The target is the bacterial large ribosomal subunit protein bL17: MATRRLGRQTGHRMALLRNLAANLFTHGKITTTEAKAKEVARTADKLITLAAKGDLHSRRLVLSFLPDKEVVTKLFDTLGPDYKGREAGASGGRGGRTRIVRKGPRRGDGAPMVILELV

The starting binder is a nanobody, numbered sequentially along its chain: QVQLQESGGGLVQPGGSLRLSCAASGFDVDNAVLSWVRQAPGEGREWVSSIVIMLDLEYYADSVKGRFTIARDNVKNTLYLLMDSLKSDDTAVYYCARMRFTGNSFTIDYWGQGTQVTVSS

Co-folded model of the target and the binder:
């Protein structure tokens, strides 16, 4: 049997990115490295698109990824409808669903830190 | 019953490209999280890439980001790993794997048998 337990870096990274996306929806913003923020922004955008669609199929898909039902409820009942109202975004041209505000390098390893926030 | 069958490995020169395939059957592929994991000789396993199939969300390890692409073919139920700009330290057995979320982590509940990739001059 070639089954091996994944190293901590592998499973931990996927779980971290999932949890950061959930925190973004819960609090409206997160502080993280720029690299992680870019990945979370992509994740958040896809989840918001499903929440704006708002049907039961989309909710089931998001529940398979985000296990926190309270976050999914907020996403589908509040955030998604808000973003759906903005979908005529031709006037918005500047309207991503998130933005990144740079904070400078972190002490220790110098990783570039940012605030990722819903807009 | 779950079956994951990798293919497409081989010998390639540094800077070259290779496409790995994983034929998946015996489960609802569209609702799965599928991953590539590699193991170099004498080393621990290293996660390479994952895709949450239904959401089309792709994740990559830092060591391969920008060089590797995970993709799928909806018609063939086949997962791919497109590897570009290969380096000697990409030499490993590459496994296709199915993951599931378990609390604050991920676990693999099925492994393929692996396909060897060797990057050598």
């Amino acid at each position: 049997m070639a089954t091996r337990r994944l190293g901590r870096q592998t499973g931990h990274r996927m779980a971290l990115l999932r949890n950061l996306a959930a925190n973004l929806f819960t609090h409206g913003k997160i502080t993280t490295t720029e690299a992680k923020a870019k990945e979370v922004a992509r994740t958040a955008d896809k989840l918001i698109t499903l929440a704006a669609k708002g049907d039961l199929h989309s909710r089931r898909l998001v529940l398979s990824f985000l296990p926190d039902k309270e976050v999914v409820t907020k996403l589908f009942d509040t955030l998604g409808p808000d973003y759906k109202g903005r979908e005529a975004g031709a006037s918005g041209g500047r309207g991503g669903r998130t933005r990144i505000v740079r904070k400078g390098p972190r002490r220790g390893d110098g990783a570039p830190m940012v605030i990722l926030e819903l807009v | 019953q779950v079956q994951l069958q990798e293919s497409g490995g081989g010998l390639v020169q540094p800077g070259g490209s290779l496409r790995l395939s994983c034929a998946a059957s015996g489960f609802d592929v569209d609702n799965a999280v599928l991953s590539w994991v590699r193991q170099a000789p004498g080393e621990g396993r290293e996660w390479v890439s994952s895709i949450v199939i239904m959401l089309d969300l792709e994740y990559y390890a830092d060591s391969v980001k920008g060089r590797f692409t995970i993709a799928r073919d909806n018609v063939k139920n086949t997962l791919y790993l497109l590897m570009d700009s290969l380096k000697s330290d990409d030499t490993a057995v590459y496994y296709c794997a199915r993951m599931r979320f378990t609390g604050n982590s991920f676990t693999i509940d099925y492994w393929g048998q692996g396909t060897q990739v060797t990057v050598s001059s």

Every structure and every verdict on binding here comes from calculation, not from experiment.

What happens with G103→A and F106→N, both in the binder's CDR3 loop? The pair is predicted to strengthen binding and becomes the reference on which further mutations are built. N106 keeps the phenylalanine's contacts with target G11, M14 and A15, and its amide adds hydrogen bonds to the G11 backbone and to R18. A103 loses the glycine's backbone hydrogen bond to R18, but the backbones of binder T102 and S105 take up that arginine. The richer polar network may explain the gain, though neither mutation is tested alone.

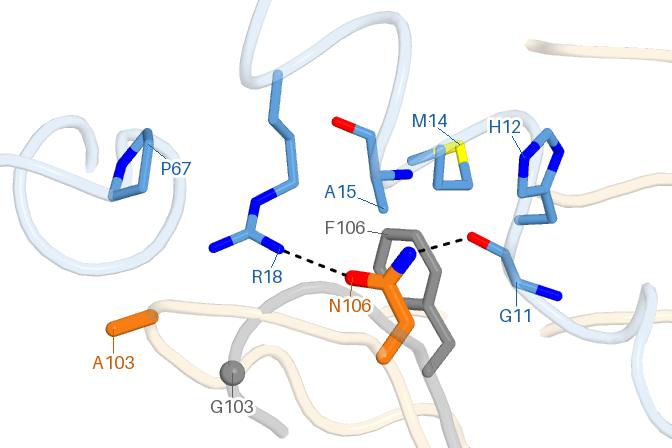
F106→N and G103→A, with old side chains in gray, new ones in orange and target residues, including G11, M14, A15 and R18, in blue. Only one of the repeated predictions is pictured each time, with dashes for its possible hydrogen bonds; a bond that most other predictions lack is treated as absent in the text.

How does A32→Y in CDR1 fare alongside L57→I in CDR2? The calculation strongly disfavors this design. In the reference, binder A32 has no lasting contact with the target, while L57 lies against target R42, T43 and K46. The mutant cannot be placed reliably on the target, so there are no new contacts to show which change is responsible.

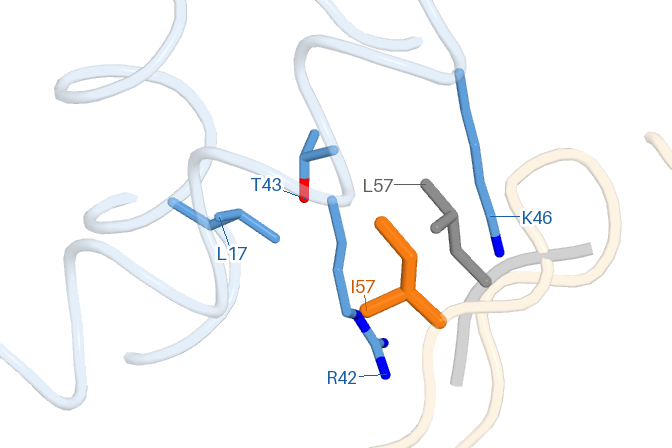
L57→I with target L17, R42, T43 and K46.

What about S105→D alone, in CDR3? It is predicted to weaken binding sharply. The serine's backbone forms a hydrogen bond with target R18, and an acid near an arginine might sound attractive. Yet the aspartate version has no dependable binding geometry. Perhaps the loop, as arranged in this reference, cannot accommodate the charge.

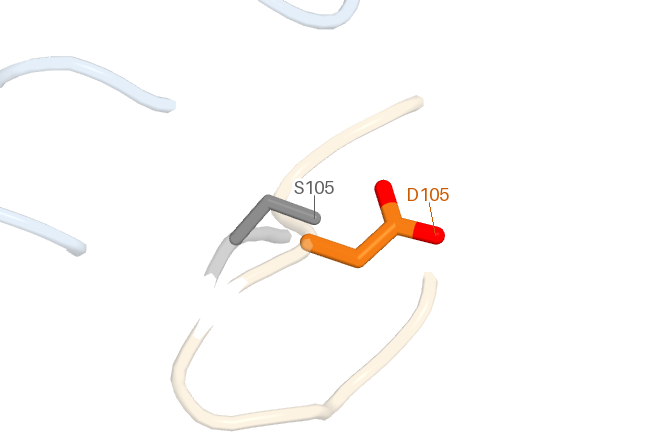
S105→D, with no target residue near enough to be drawn.

What comes of two CDR2 mutations, V52→I and L57→I? Together they are computed to be unfavorable. The binder shifts, position 52 trades target F65 for M14, and I57 retains T43 but lets go of R42 and K46. In CDR3, binder N106 also comes away from target M14 and A15. Even conservative swaps in one loop can apparently loosen another.

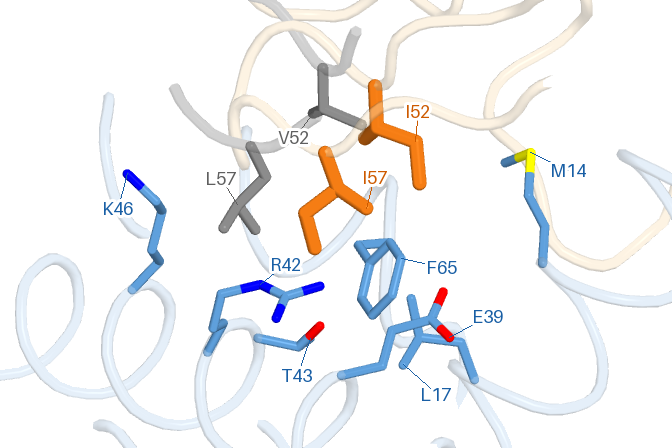
V52→I and L57→I among target M14, R42, T43, K46 and F65.

Suppose V52→I and M54→P in CDR2 come with N31→L in CDR1 and T107→E in CDR3? This design is favored by the calculation, and all four mutations enter the reference. I52 spans target M14 and F65, where valine reached only F65. P54 just grazes target L61, which the methionine rested against. L31 loses the asparagine's faint touch on L61, and E107 brushes target R8, where threonine had no steady partner.

The binder also resettles, bringing its framework residues R45 and W47 onto target L6 and T10 while giving up the salt bridge from its D62 to target R13. Bridging two hydrophobic side chains with I52 is a plausible benefit, but the credit belongs to the whole set.

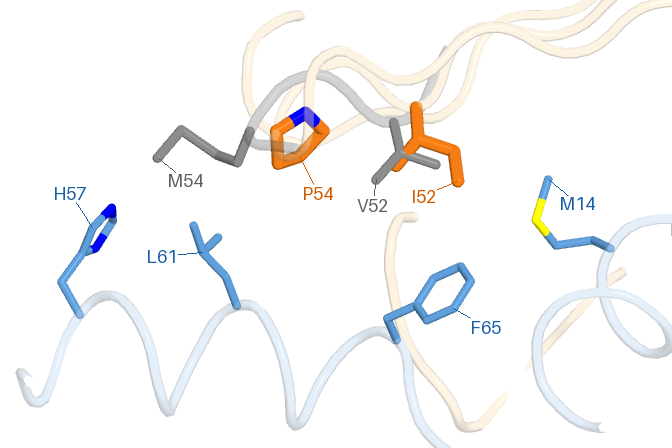
V52→I and M54→P with target M14, H57, L61 and F65.

How does this reference respond to V29→I in CDR1 plus L57→I in CDR2? The combination is predicted to be very harmful. Binder V29 makes no steady contact, and L57 leans on target T43 and K46. No trustworthy complex emerges after the change, leaving the cause unexplained.

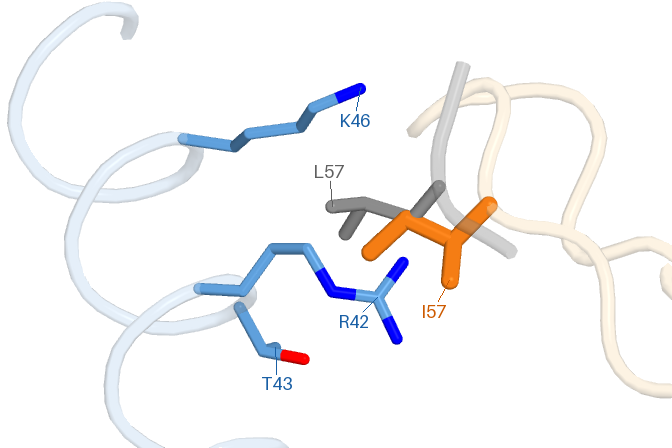
L57→I beside target R42, T43 and K46.

And if L57→I is paired with the CDR3 mutation S105→D? Predicted binding is much weaker, so the reference stands. Beforehand, binder L57 contacts target T43 and K46, and S105 only skims R18. Afterward, the nanobody's placement is too uncertain to read, and the two effects cannot be separated.

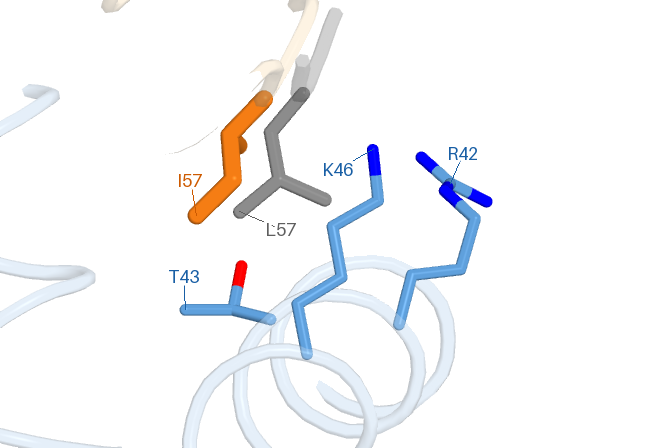
The L57→I site, with target R42, T43 and K46.

What do A103→G and N106→L do in CDR3? They are predicted to be harmless but no real help, and are not kept. G103 exchanges the alanine's backbone hydrogen bond with target S64 for one with R18. L106 cannot make the asparagine's side-chain bond to R18, and sits against target G11 and M14. As the binder shifts, its D28 forms a salt bridge with target R60 and its L31 reaches L61 and S64, while contacts with target R13, E39 and R42 are lost. The gains and losses seem to cancel.

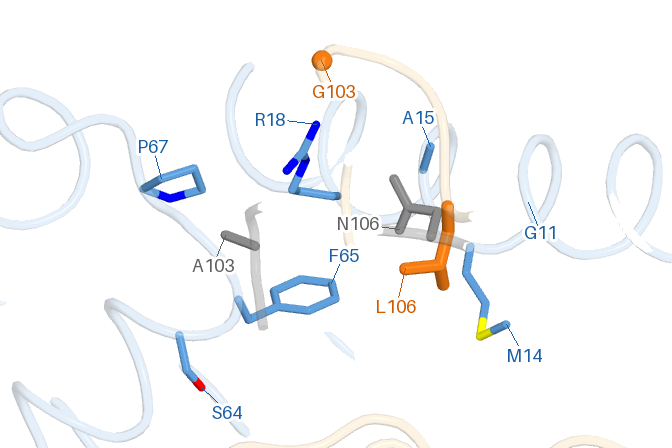
A103→G and N106→L with target G11, M14, R18 and S64.

What is the effect of I52→V with Y59→H, both in CDR2? The result is computed to be highly unfavorable. The shorter V52 keeps target M14 but loses F65. Binder Y59 lies against target L17 and E39 and hydrogen bonds to T43, whereas histidine offers only a hydrogen bond to E39. Both substitutions shrink a contacting side chain, which probably leaves the target's helices less well covered.

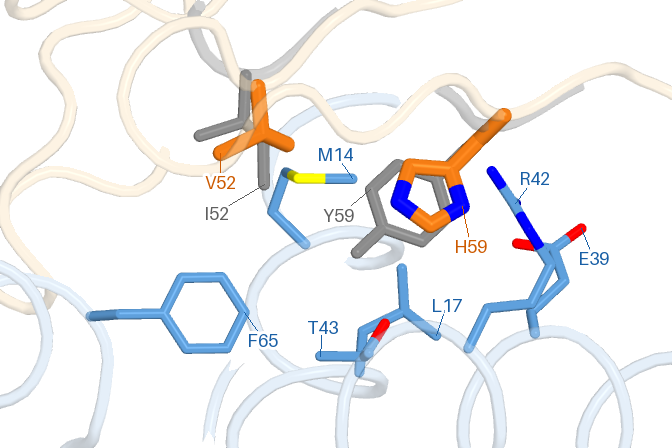
I52→V and Y59→H with target M14, L17, E39, T43 and F65.

What if L57→I in CDR2 is combined with N106→V in CDR3? The calculation favors this pair, making it the new reference. I57 holds the same target residues as leucine, T43 and K46. V106 gives up target A15 and the hydrogen bond to R18, but nestles against G11 and M14 and bonds backbone to backbone with G11. The binder moves, and its L31 lands on target L61 and S64.

A glycine leaves the surface of a helix open to close approach, which may suit a compact valine. Since the earlier designs containing L57→I all fared poorly, its effect may depend on the surrounding sequence.

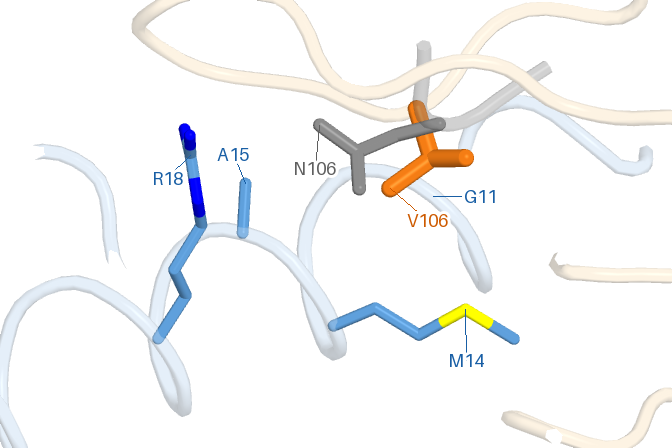
N106→V next to target G11, M14, A15 and R18.

How do P54→W and I57→N play out in CDR2? They are predicted to weaken binding greatly. Tryptophan extends beyond the proline's partner, target L61, to L47, L50 and F65. N57 hydrogen bonds to target T43 but loses the isoleucine's nonpolar contacts with T43 and K46. Meanwhile, binder L55 leaves target L47, and binder L31 leaves S64. The large ring may win its contacts at its neighbors' expense, though the polar residue at 57 could also be costly.

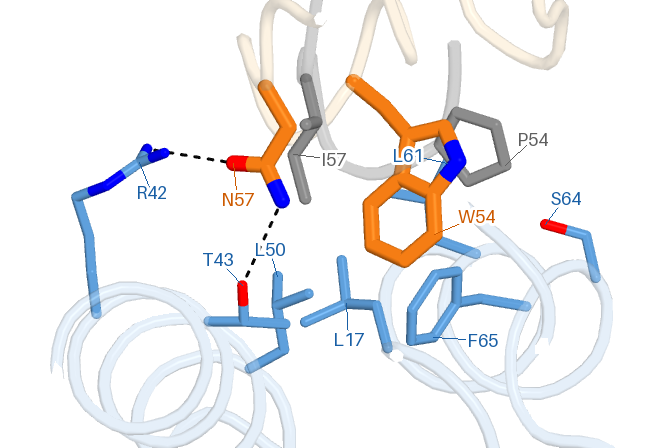
P54→W and I57→N with target T43, L50, L61 and F65.

What does D30→I, a lone mutation in CDR1, do? It is predicted to be helpful and is carried forward. The aspartate hardly reaches target H57 and L61, while isoleucine settles against L61. Replacing a charge with a hydrocarbon beside a leucine is the likely advantage, and it apparently outweighs the loss of the backbone hydrogen bond between binder T102 and target R18.

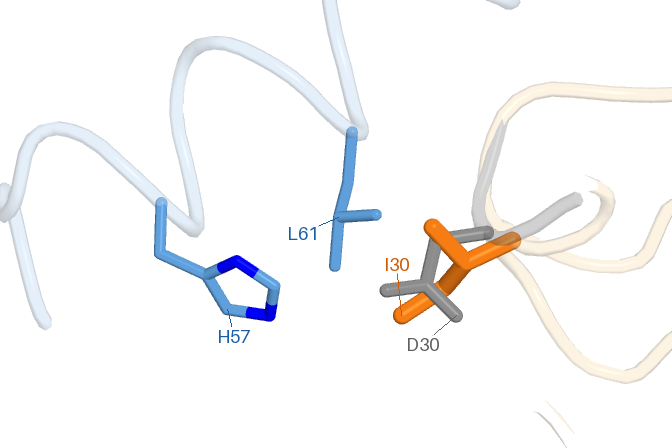
D30→I near target H57 and L61.

Back in CDR2, what about P54→I with I57→T? This design is heavily disfavored by the calculation. I54 keeps target L61 and adds L50 and V62, but the smaller, more polar T57 abandons T43 and K46 and merely brushes E39. Again, wider contact at position 54 comes with a poorer fit at 57.

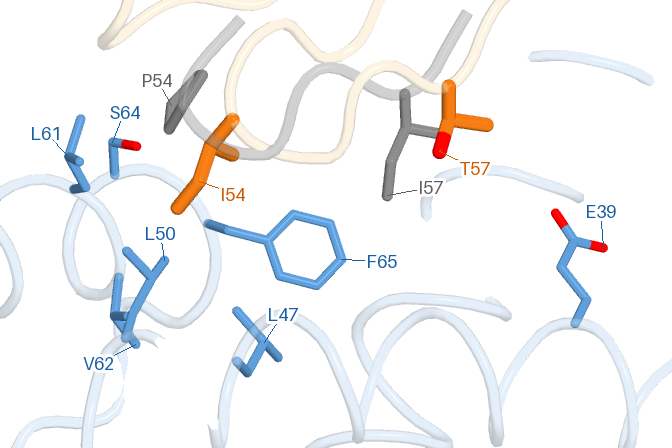
P54→I and I57→T with target E39, L50, L61 and V62.

What does P54→I do by itself? It too is computed to be strongly unfavorable. Isoleucine touches target L61 just as proline does, but binder I57, though unchanged, loses target T43 and K46 to binder L55. That rearrangement suggests that proline matters for loop shape: its ring restricts the backbone and may keep the following residues aligned with their partners.

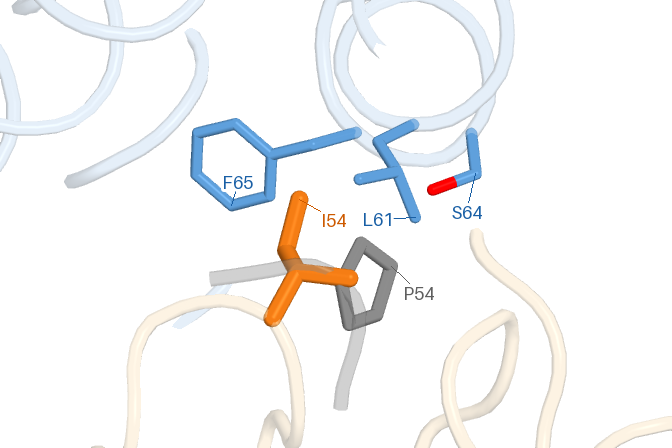
P54→I beside target L61, S64 and F65.

How does the binder take S50→W in CDR2 together with F101→Y in CDR3? A large loss of binding is predicted. Tryptophan presses against target T10 and M14, which serine scarcely reaches. Y101 keeps the phenylalanine's contacts with target M14, R18 and F65 but drops A15. Binder I52 and Y59 both lose M14, and binder I30 loses L61. Crowding around M14 is one possible cause, and the added hydroxyl in a largely nonpolar spot is another.

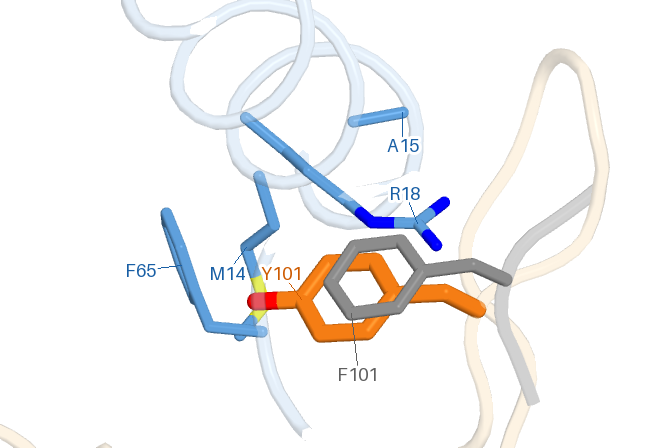
F101→Y with target M14, A15, R18 and F65.

What does S105→D do in the current reference's CDR3? Predicted binding is essentially unchanged, and serine stays. S105 lightly touches target G11, H12 and A15, while aspartate makes a hydrogen bond to the H12 backbone. The same mutation was very damaging when position 105 was bonded to target R18, so a verdict on one version of a loop need not transfer to another.

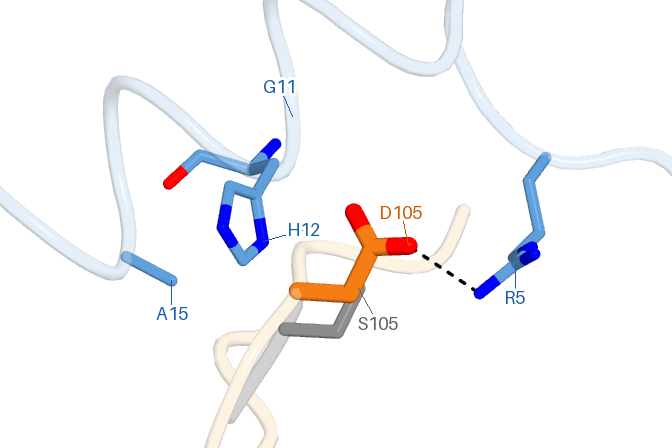
S105→D with target R5, G11, H12 and A15.

And V33→I in CDR1? The calculation is indifferent to it, and the reference keeps valine. Either side chain rests on target M14, so the extra carbon finds no new partner. Binder T102 regains its backbone hydrogen bond to target R18, with no evident net benefit.

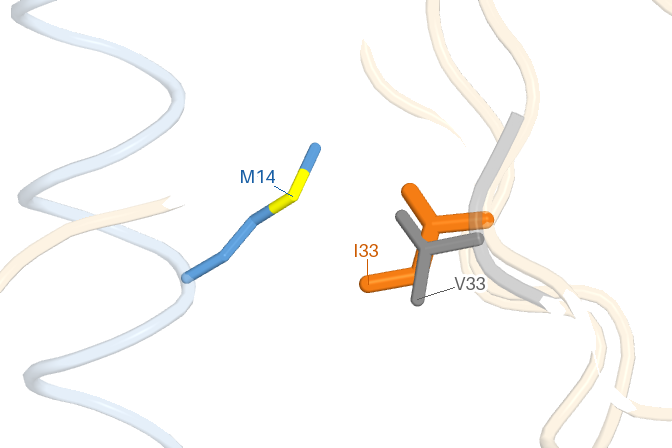
V33→I against target M14.

What follows from changing all three loops, with L31→H in CDR1, P54→V in CDR2, and F101→Y and V106→T in CDR3? The set is predicted to be severely harmful. In the reference, binder L31 and P54 meet at target L61, while binder F101 and V106 share target M14. The mutant yields no credible docked arrangement. Making three nonpolar side chains more polar while removing the proline could plausibly undo the interface, but no single mutation can be blamed.

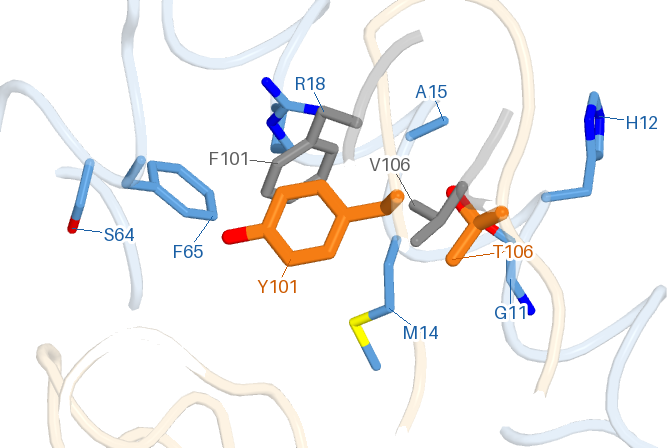
F101→Y and V106→T with target G11, M14, A15, R18 and F65.

What happens when V33→I in CDR1 accompanies V106→F in CDR3? The pair is disfavored by the calculation. I33 stays on target M14. Phenylalanine adds target A15 and F65 to the valine's contacts but forfeits the backbone hydrogen bond with G11, and binder F101 loses M14 and F65. Since V33→I alone is neutral, the likelier culprit is F106, whose ring seems to compete with F101 for the same surface.

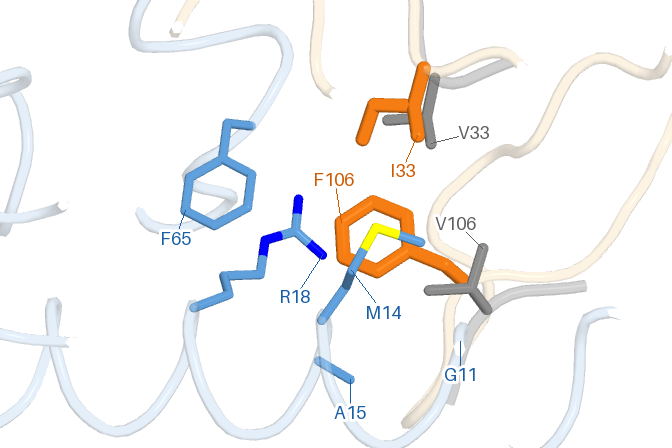
V33→I and V106→F with target G11, M14, A15 and F65.

The best design overall is therefore the reference established by D30→I. It carries D30→I, N31→L, V52→I, M54→P, L57→I, G103→A, F106→V and T107→E, and is predicted to bind far better than the starting nanobody, with a confidently modelled interface.

Its sequence is: QVQLQESGGGLVQPGGSLRLSCAASGFDVILAVLSWVRQAPGEGREWVSSIIIPLDIEYYADSVKGRFTIARDNVKNTLYLLMDSLKSDDTAVYYCARMRFTANSVEIDYWGQGTQVTVSS

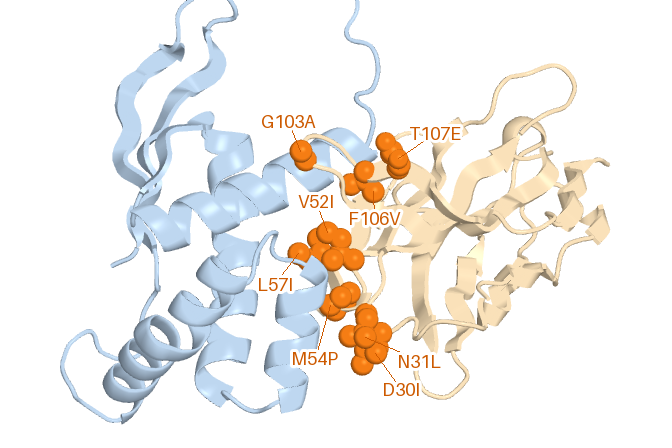
The whole final complex, with the target in pale blue, the binder in pale orange and side chains that differ from the start as orange spheres.

For this target, the predictions favor well-fitted nonpolar side chains over M14, L61 and F65. Binder I52 and F101 each bridge target M14 and F65, with binder V33 also on M14 and L55 on L47 and F65. Around target L61, the preference is for aliphatic residues at binder positions 30 and 31 and proline at 54. Binder I57 covers target T43 and K46, though leucine does so in other backgrounds, and Y59 combines ring contacts on target T10, R13 and M14 with a hydrogen bond to E39.

Much of the favored polar contact comes from the binder's backbone: L55 bonds to target K46, A103 to N19, N104 to H12, and a compact V106 to G11. The calculations argue against replacing P54, and against designs that put more polar residues at 57 or 101, shrink 52 and 59 together, or add large rings at 50 or 106, although most of those changes are seen only in combination. Above all, they discourage a side chain that gains contacts by displacing its neighbors.